# Reshaping a nanobody against a PAS domain protein

The nanobody covers a largely helical surface of a PAS domain S-box protein from Sulfurimonas. Aromatic and aliphatic side chains lie there beside histidines and acidic residues, with neighboring strands completing the site. Every structure and outcome here comes from computation, not from an assay.

Target sequence: MEHDNHFEFSANSSKDGIWSYDILKQEFNLSKEWKKRLGFAQDEKLGYFDYLGLIPDENRFDHHNAMHDVLENHSGELEYVHFTIQYPLITKSGEELEIEDIGNIFFNDDKKPVKIAGFHRDITNR

Starting nanobody: DVQLVESGGGLVQPGGSLRLSCAASGDISRIDEVGWYRQAPGKQRELVATINYKGRTNYADSVKGRFTISRDNAKNTVYLQMNSLRPEDTAVYYCNAKVLIGPGLSEDYWGQGTLVTVSS

Predicted structure:
Amino acid sequence: MEHDNHFEFSANSSKDGIWSYDILKQEFNLSKEWKKRLGFAQDEKLGYFDYLGLIPDENRFDHHNAMHDVLENHSGELEYVHFTIQYPLITKSGEELEIEDIGNIFFNDDKKPVKIAGFHRDITNR
Amino acid sequence: DVQLVESGGGLVQPGGSLRLSCAASGDISRIDEVGWYRQAPGKQRELVATINYKGRTNYADSVKGRFTISRDNAKNTVYLQMNSLRPEDTAVYYCNAKVLIGPGLSEDYWGQGTLVTVSS
């Protein structure tokens, strides 16, 4: 992934939806460009559940459940664990996208999750 | 915050039927799974049945074929239809909801319970 797409990642990095979730503060962050792509104002404060509202009902919790499975099955040997999931998303204007969501869940010294960071990639073949 | 209110409990003869209702209010869009649990005096609370957001159900062996869990999304209510009731089904029945609080993170909410007594 990393090496075979290095130039394309660099050329499209402003279009990727870089996101994070601070578990302790319960704060969801999404890049300004991606918020605009999805139909939100760039300075709009967007919560995790506002984002979930763009996912169709049958897939709404796929992201959440994938993260839950990763957390439940984590051995505790690493300071982070990797995840990858794909799901559909419908922008506020009604545009149907396919999202690849790639990232890591980070743990503190007590083996408790504290932060999630990743990016959303539009893989609709556009 | 999610609030759960159970209803439909009562006294019934062995072999009879009851339908329990669990009405949800508050942040209900974040509910992943709803379950019925029961607790008889002096015993641990035990799982009876669950239904998740996709409608997938699960049942304890002791109630399979006699109890049915179902959901009415328009009323935000989950039902437990209890048929062929036996004295050993006597318990306080509790509704539980697993509610999303973040990516991969959930919290349990409980109702106050409704008493079911099966007595000849």

Each mutant is built on, and compared with, the best design so far, called the current lead. Edited positions always belong to the binder.

## 1. p.Arg30Lys + p.Lys54Arg + p.Leu100Met

In CDR1, Arg30 rests against target Phe49, while CDR2's Lys54 bonds to target Asp62 and the Glu58 backbone. In CDR3, Leu100 meets target Phe49, Phe61 and His64.

Predicted affinity rises, and this mutant becomes the current lead. These contacts persist and Met100 also reaches target Leu52, though binder Pro103 leaves target Met67. Flexible methionine may fill the hydrophobic patch better, but no edit is isolated.

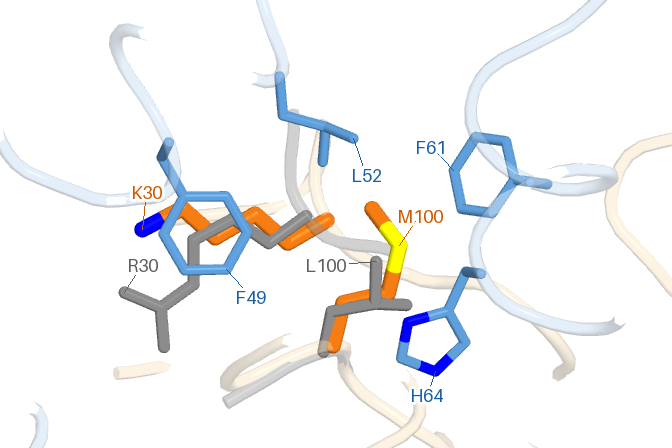
Edits p.Leu100Met and p.Arg30Lys, old side chains gray and new orange, with target Phe49, Leu52, Phe61 and His64 in blue. Here and below, any dashes link polar atoms that lie close in one sampled model; the description keeps to bonds found in a majority of the models.

## 2. p.Asp32Asn

Asp32 in CDR1 lies against target Phe61. Removing its charge is predicted to be neutral, so the current lead stays. Asn32 keeps the contact and adds a hydrogen bond to target Asn65, which apparently offers little by itself.

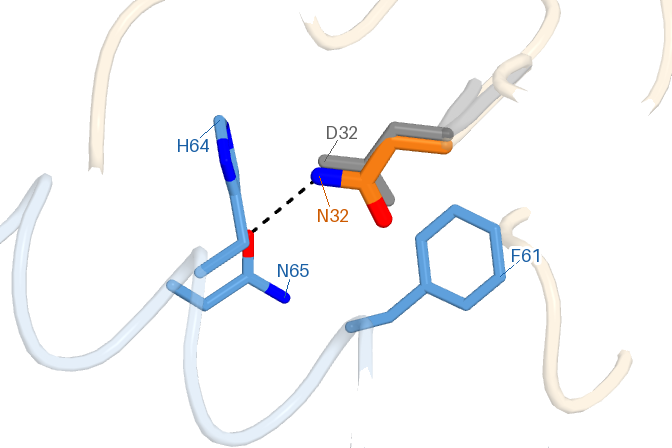
Edit p.Asp32Asn beside target Phe61, His64 and Asn65.

## 3. p.Arg56Lys

Arg56 in CDR2 has no consistent target partner. Predicted affinity holds level, and the edit is set aside. Lys56 finds no partner either, which probably explains the indifference.

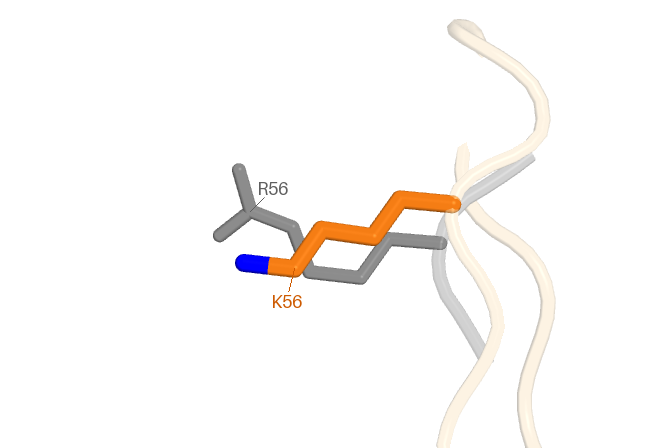
Edit p.Arg56Lys, with no target residue near enough to draw.

## 4. p.Gly102Leu + p.Gly104Thr + p.Ser106Val

All three original CDR3 residues hydrogen-bond to target His64, the glycines through their backbones; Gly104 also engages target His68.

The mutant is expected to be a far weaker binder and is dropped. It cannot be placed reliably on the target. Added bulk may distort the loop, and valine lacks serine's hydroxyl.

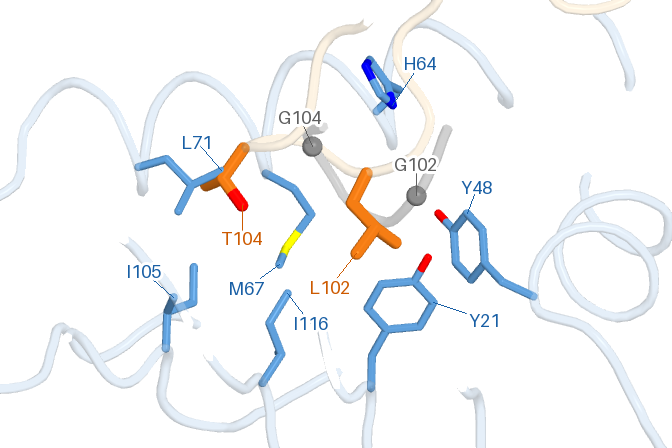
Edits p.Gly102Leu and p.Gly104Thr, overlaid on the current lead's pose near target Tyr21, Tyr48, His64 and Met67.

## 5. p.Tyr53Ala + p.Arg54Tyr + p.Gly104Ile

CDR2's Tyr53 contacts target Phe61 and Asp62, Arg54 bonds to target Glu58 and Asp62, and Gly104 to target His64 and His68.

These edits are predicted to weaken binding and are not kept. Tyr54 forms new hydrogen bonds and Ile104 reaches target Met67, Leu71, Ile105 and Ile116, but the salt bridge and Tyr53's hydrogen bond disappear. Binder Leu105 also loses target Leu71, so the new packing may displace existing contacts.

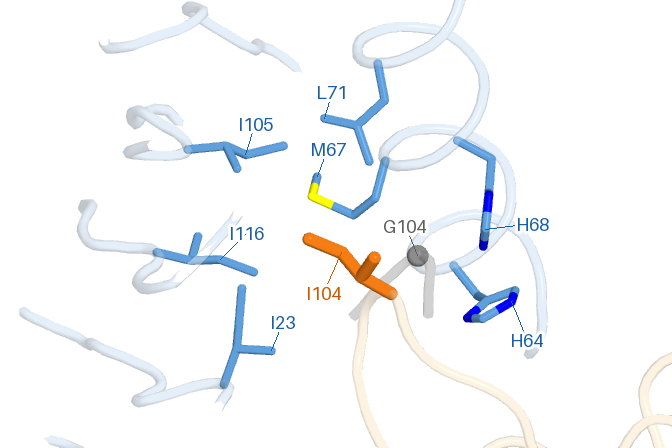
Edit p.Gly104Ile among target Met67, Leu71, Ile105 and Ile116.

## 6. p.Lys30Arg + p.Arg54Lys + p.Arg56Lys

Lys30 touches target Phe49, Arg54 engages target Glu58 and Asp62, and Arg56 is free.

Predicted binding is essentially unchanged, and the current lead stands. The bond to target Glu58 goes while the other contacts remain, suggesting that either basic residue serves at these positions.

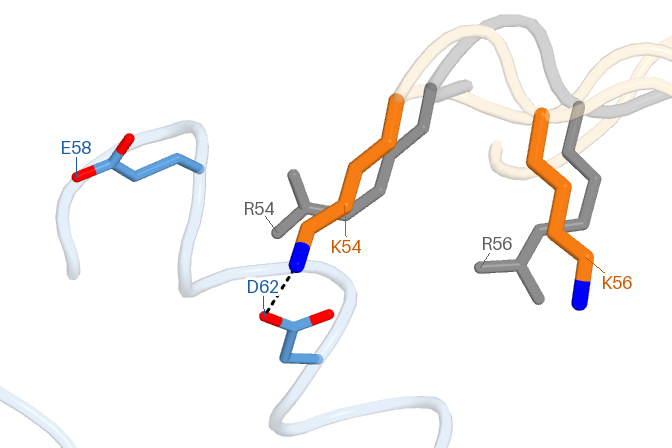
Edits p.Arg54Lys and p.Arg56Lys with target Glu58 and Asp62.

## 7. p.Ser29Asp + p.Pro103Ala + p.Leu105Phe

CDR1's Ser29 grazes target Phe61. In CDR3, Pro103 nestles among target Tyr21, Tyr48 and Ile116, and Leu105 against target Ile23 and Leu71.

Predicted affinity falls, so the edits are discarded. Ala103 retains only target Tyr21, Phe105 trades target Ile23 for Pro113, and several CDR3 backbone hydrogen bonds vanish. Proline's ring may both fill space and brace the loop.

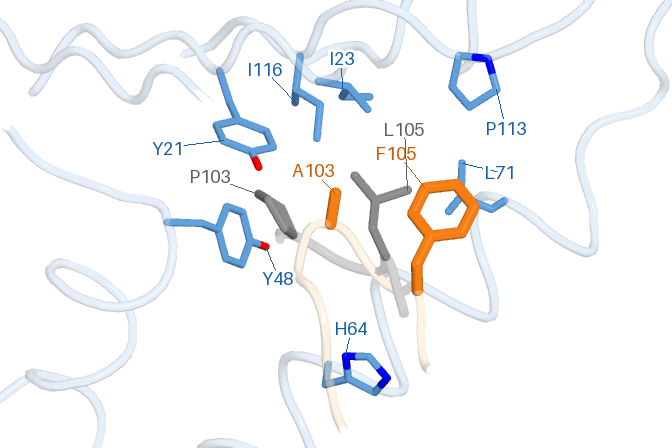
Edits p.Pro103Ala and p.Leu105Phe near target Tyr21, Tyr48, Leu71 and Pro113.

## 8. p.Arg54Gly + p.Ile101Asp + p.Gly104Asn

Arg54 pairs with target Asp62. In CDR3, Ile101's backbone bonds to target Tyr21, and Gly104's to target His64 and His68.

The combination is predicted to be strongly deleterious and is rejected. No dependable complex emerges. Polar side chains may be poorly accommodated where CDR3 meets hydrophobic surface.

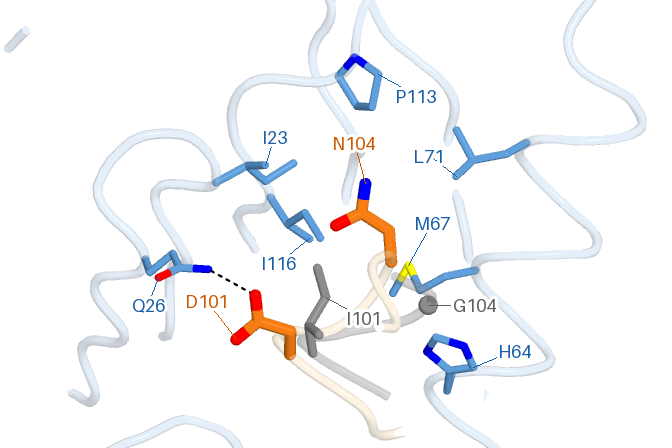
Edits p.Gly104Asn and p.Ile101Asp with target Ile23, Gln26, His64 and Met67.

## 9. p.Ser29Phe + p.Met100Phe + p.Leu105Gly

Ser29 skims target Phe61, Met100 sits among target Phe49, Leu52, Phe61 and His64, and Leu105 covers target Ile23 and Leu71.

This mutant is predicted to bind much more weakly and goes no further. Its placement is uncertain. A rigid ring may not fit where methionine does, and Gly105 gives up a hydrophobic side chain.

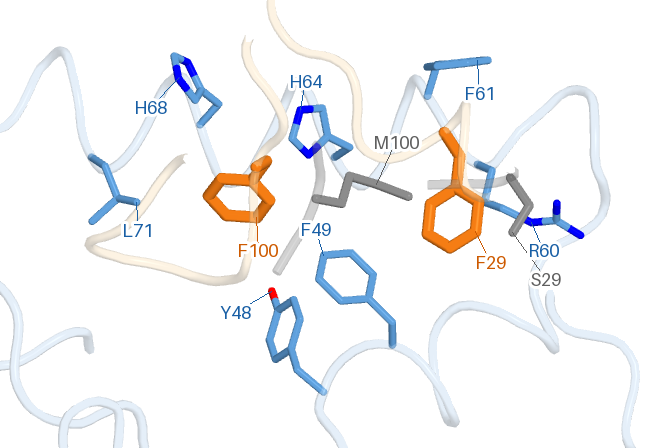
Edits p.Met100Phe and p.Ser29Phe near target Phe49, Phe61 and His64.

## 10. p.Met100Pro + p.Gly102Ile + p.Pro103Gly

Met100 occupies the patch around target Phe49, Gly102 bonds to target His64, and Pro103 meets target Tyr21, Tyr48 and Ile116.

Predicted affinity falls sharply, leaving the current lead in place. No trustworthy contacts can be read, but relocating proline and glycine plausibly changes the loop's shape.

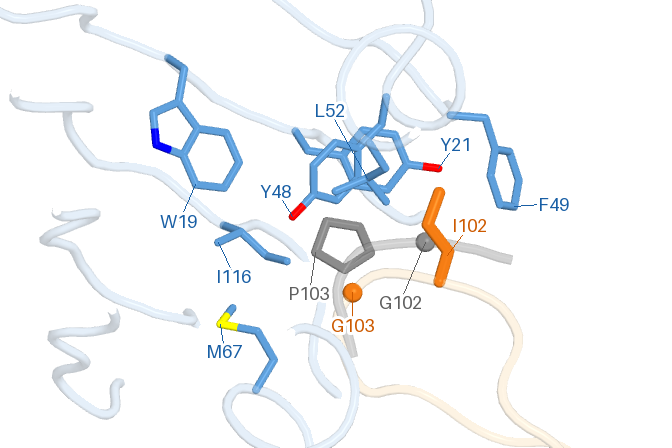
Edits p.Pro103Gly and p.Gly102Ile with target Trp19, Tyr21, Tyr48 and Ile116.

## 11. p.Lys30Ala + p.Gly104Leu + p.Ser106Tyr

Lys30 leans on target Phe49, Gly104 bonds to target His64 and His68, and Ser106 to target His64.

The result is expected to be a weaker binder and is not retained. Ala30 keeps its contact, Leu104 spreads across hydrophobic surface, and Tyr106 engages both target histidines. However, binder Arg54, Ile101 and Gly102 lose hydrogen bonds, so extra bulk may unseat the loops.

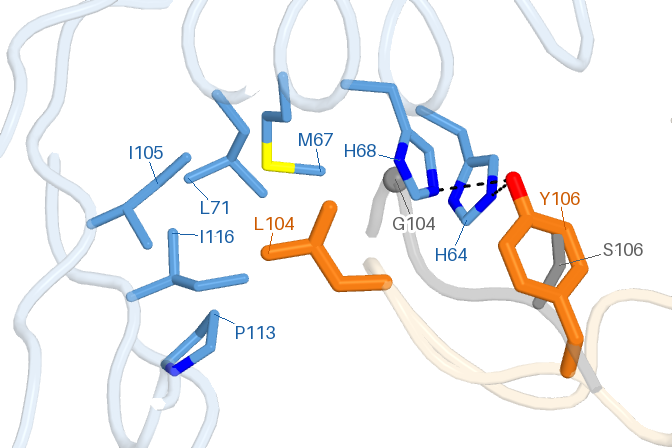
Edits p.Gly104Leu and p.Ser106Tyr beside target His64, Met67, His68 and Leu71.

## 12. p.Asp32Asn + p.Arg56Lys + p.Ile101Ser

Asp32 touches target Phe61, Arg56 has no regular partner, and Ile101's backbone bonds to target Tyr21.

Together the edits are predicted to strengthen binding, and all enter the current lead. Asn32 bonds to target Asn65, Ser101 only brushes target Tyr21, Gln26 and Phe49, and binder Gly104 loses target His64. The first two edits are individually neutral, pointing to Ser101 or a combined effect; the contacts do not explain the gain.

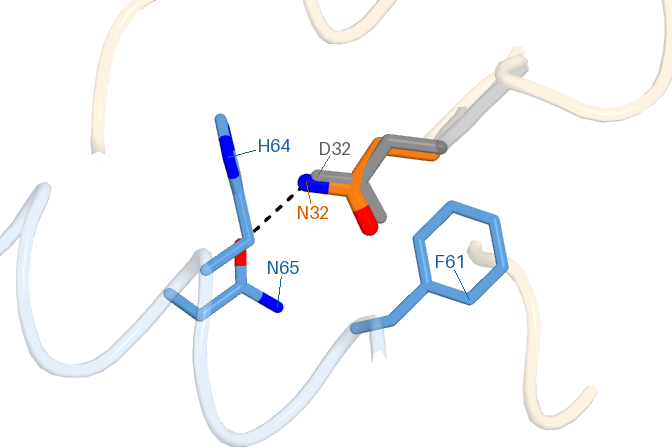
Edit p.Asp32Asn with target Phe61, His64 and Asn65.

## 13. p.Gly104Asp

Gly104 now bonds through its backbone to target His68. Aspartate is predicted to weaken binding greatly and is rejected. The binder has no reliable placement. Since every mutant replacing this glycine fares worse, whether polar or hydrophobic, space or backbone geometry probably matters beyond charge.

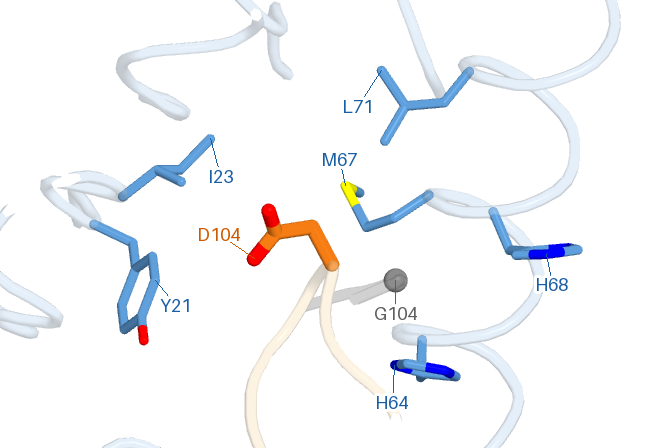
Edit p.Gly104Asp near target His64, Met67, His68 and Leu71.

## 14. p.Gly102His

Gly102 makes a backbone hydrogen bond to target His64. The mutant is predicted to bind far more weakly, so glycine stays.

His102 instead bonds to target Tyr21 and touches target Ile23 and Gln26, while binder Leu105 loses target Ile23. A side chain here seems to disturb the loop's seating, consistent with mutants 4 and 10.

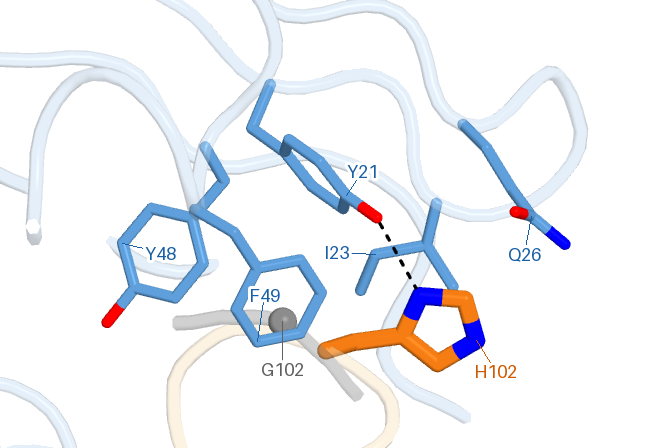
Edit p.Gly102His beside target Tyr21, Ile23 and Gln26.

## 15. p.Arg54Gly

Arg54 forms a salt bridge with target Asp62. The edit is predicted to be neutral, and the current lead keeps arginine. Gly54 makes no lasting contact, so the bridge appears dispensable, which suggests that mutant 8 suffers mainly from its CDR3 edits.

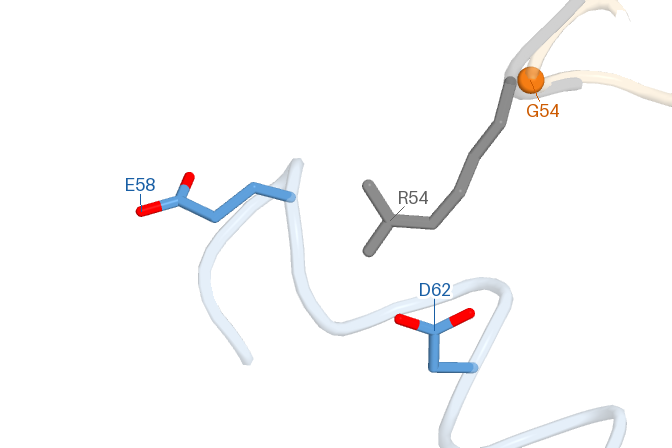
Edit p.Arg54Gly with target Glu58 and Asp62.

## 16. p.Ser106Asp

Ser106 hydrogen-bonds to target His64. This mutant is predicted to bind more tightly and becomes the current lead.

Asp106 keeps that bond, binder Gly104 regains target His64, and binder Tyr53 settles against target Asp62. A carboxylate may partner histidine better than a hydroxyl does, steadying the loop.

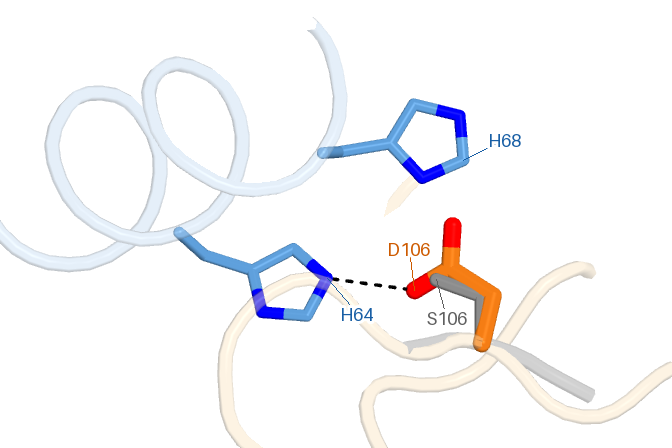
Edit p.Ser106Asp beside target His64 and His68.

## 17. p.Lys30Arg + p.Arg54Lys + p.Leu105Asp

Lys30 contacts target Phe49, Arg54 pairs with target Asp62, and Leu105 lies against target Ile23 and Leu71.

The set is predicted to be deleterious and is dropped. Arg30 and Lys54 preserve their contacts, but Asp105 merely grazes target His64, and binder Tyr53 loses its packing against target Asp62. Both basic swaps are tolerated in mutant 6, making the loss of leucine the likely cause.

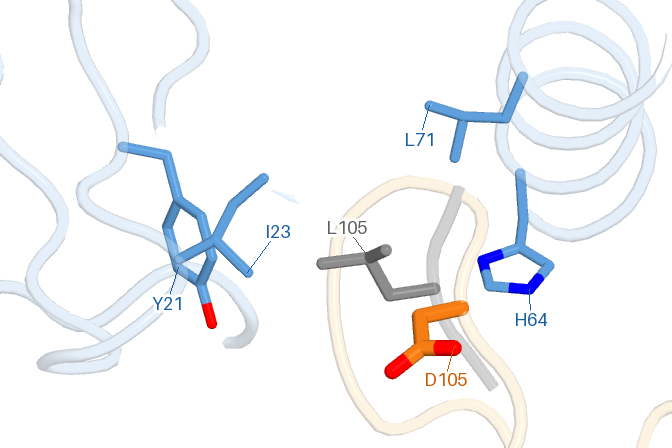
Edit p.Leu105Asp with target Tyr21, Ile23, His64 and Leu71.

## What this target wants

The best design is mutant 16, carrying p.Arg30Lys + p.Asp32Asn + p.Lys54Arg + p.Arg56Lys + p.Leu100Met + p.Ile101Ser + p.Ser106Asp. Its interface is confidently modelled, and it is expected to be a far stronger binder than the start.

Final nanobody: DVQLVESGGGLVQPGGSLRLSCAASGDISKINEVGWYRQAPGKQRELVATINYRGKTNYADSVKGRFTISRDNAKNTVYLQMNSLRPEDTAVYYCNAKVMSGPGLDEDYWGQGTLVTVSS

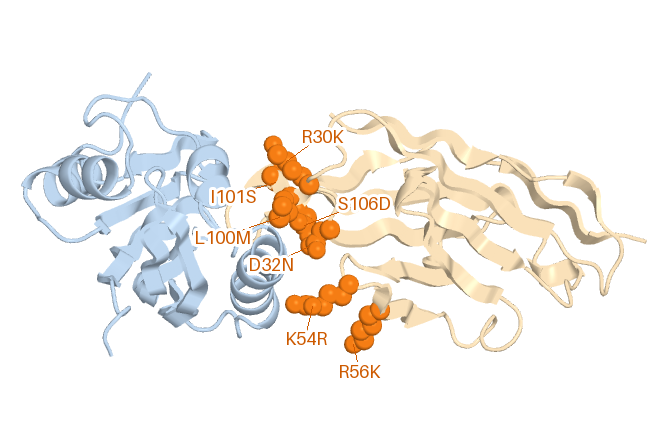
The final complex, target pale blue and binder pale orange, with side chains changed from the start as orange spheres.

The predictions favor an interface carried by CDR3. Flexible, hydrophobic Met100 suits target Phe49, Leu52 and Phe61; Pro103 fits against target Trp19, Tyr21, Tyr48 and Ile116; and Leu105 covers target Ile23 and Leu71. Binder Gly102 and Gly104 offer their backbones to the target's histidines, and aspartate is preferred to serine at binder position 106.

Around this core, binder Asn32 and Tyr53 contact target Phe61 and hydrogen-bond to target Asn65 and Asp62, respectively. Serine at binder position 101 may help, position 30 accepts either lysine or arginine, and positions 54 and 56 appear permissive.

The predictions disfavor replacing the binder's Gly102 or Gly104 and, on evidence from combined edits, removing its Pro103 ring or the hydrophobic side chain of Leu105. Extra contacts from bulkier residues do not appear to compensate for disturbing this loop.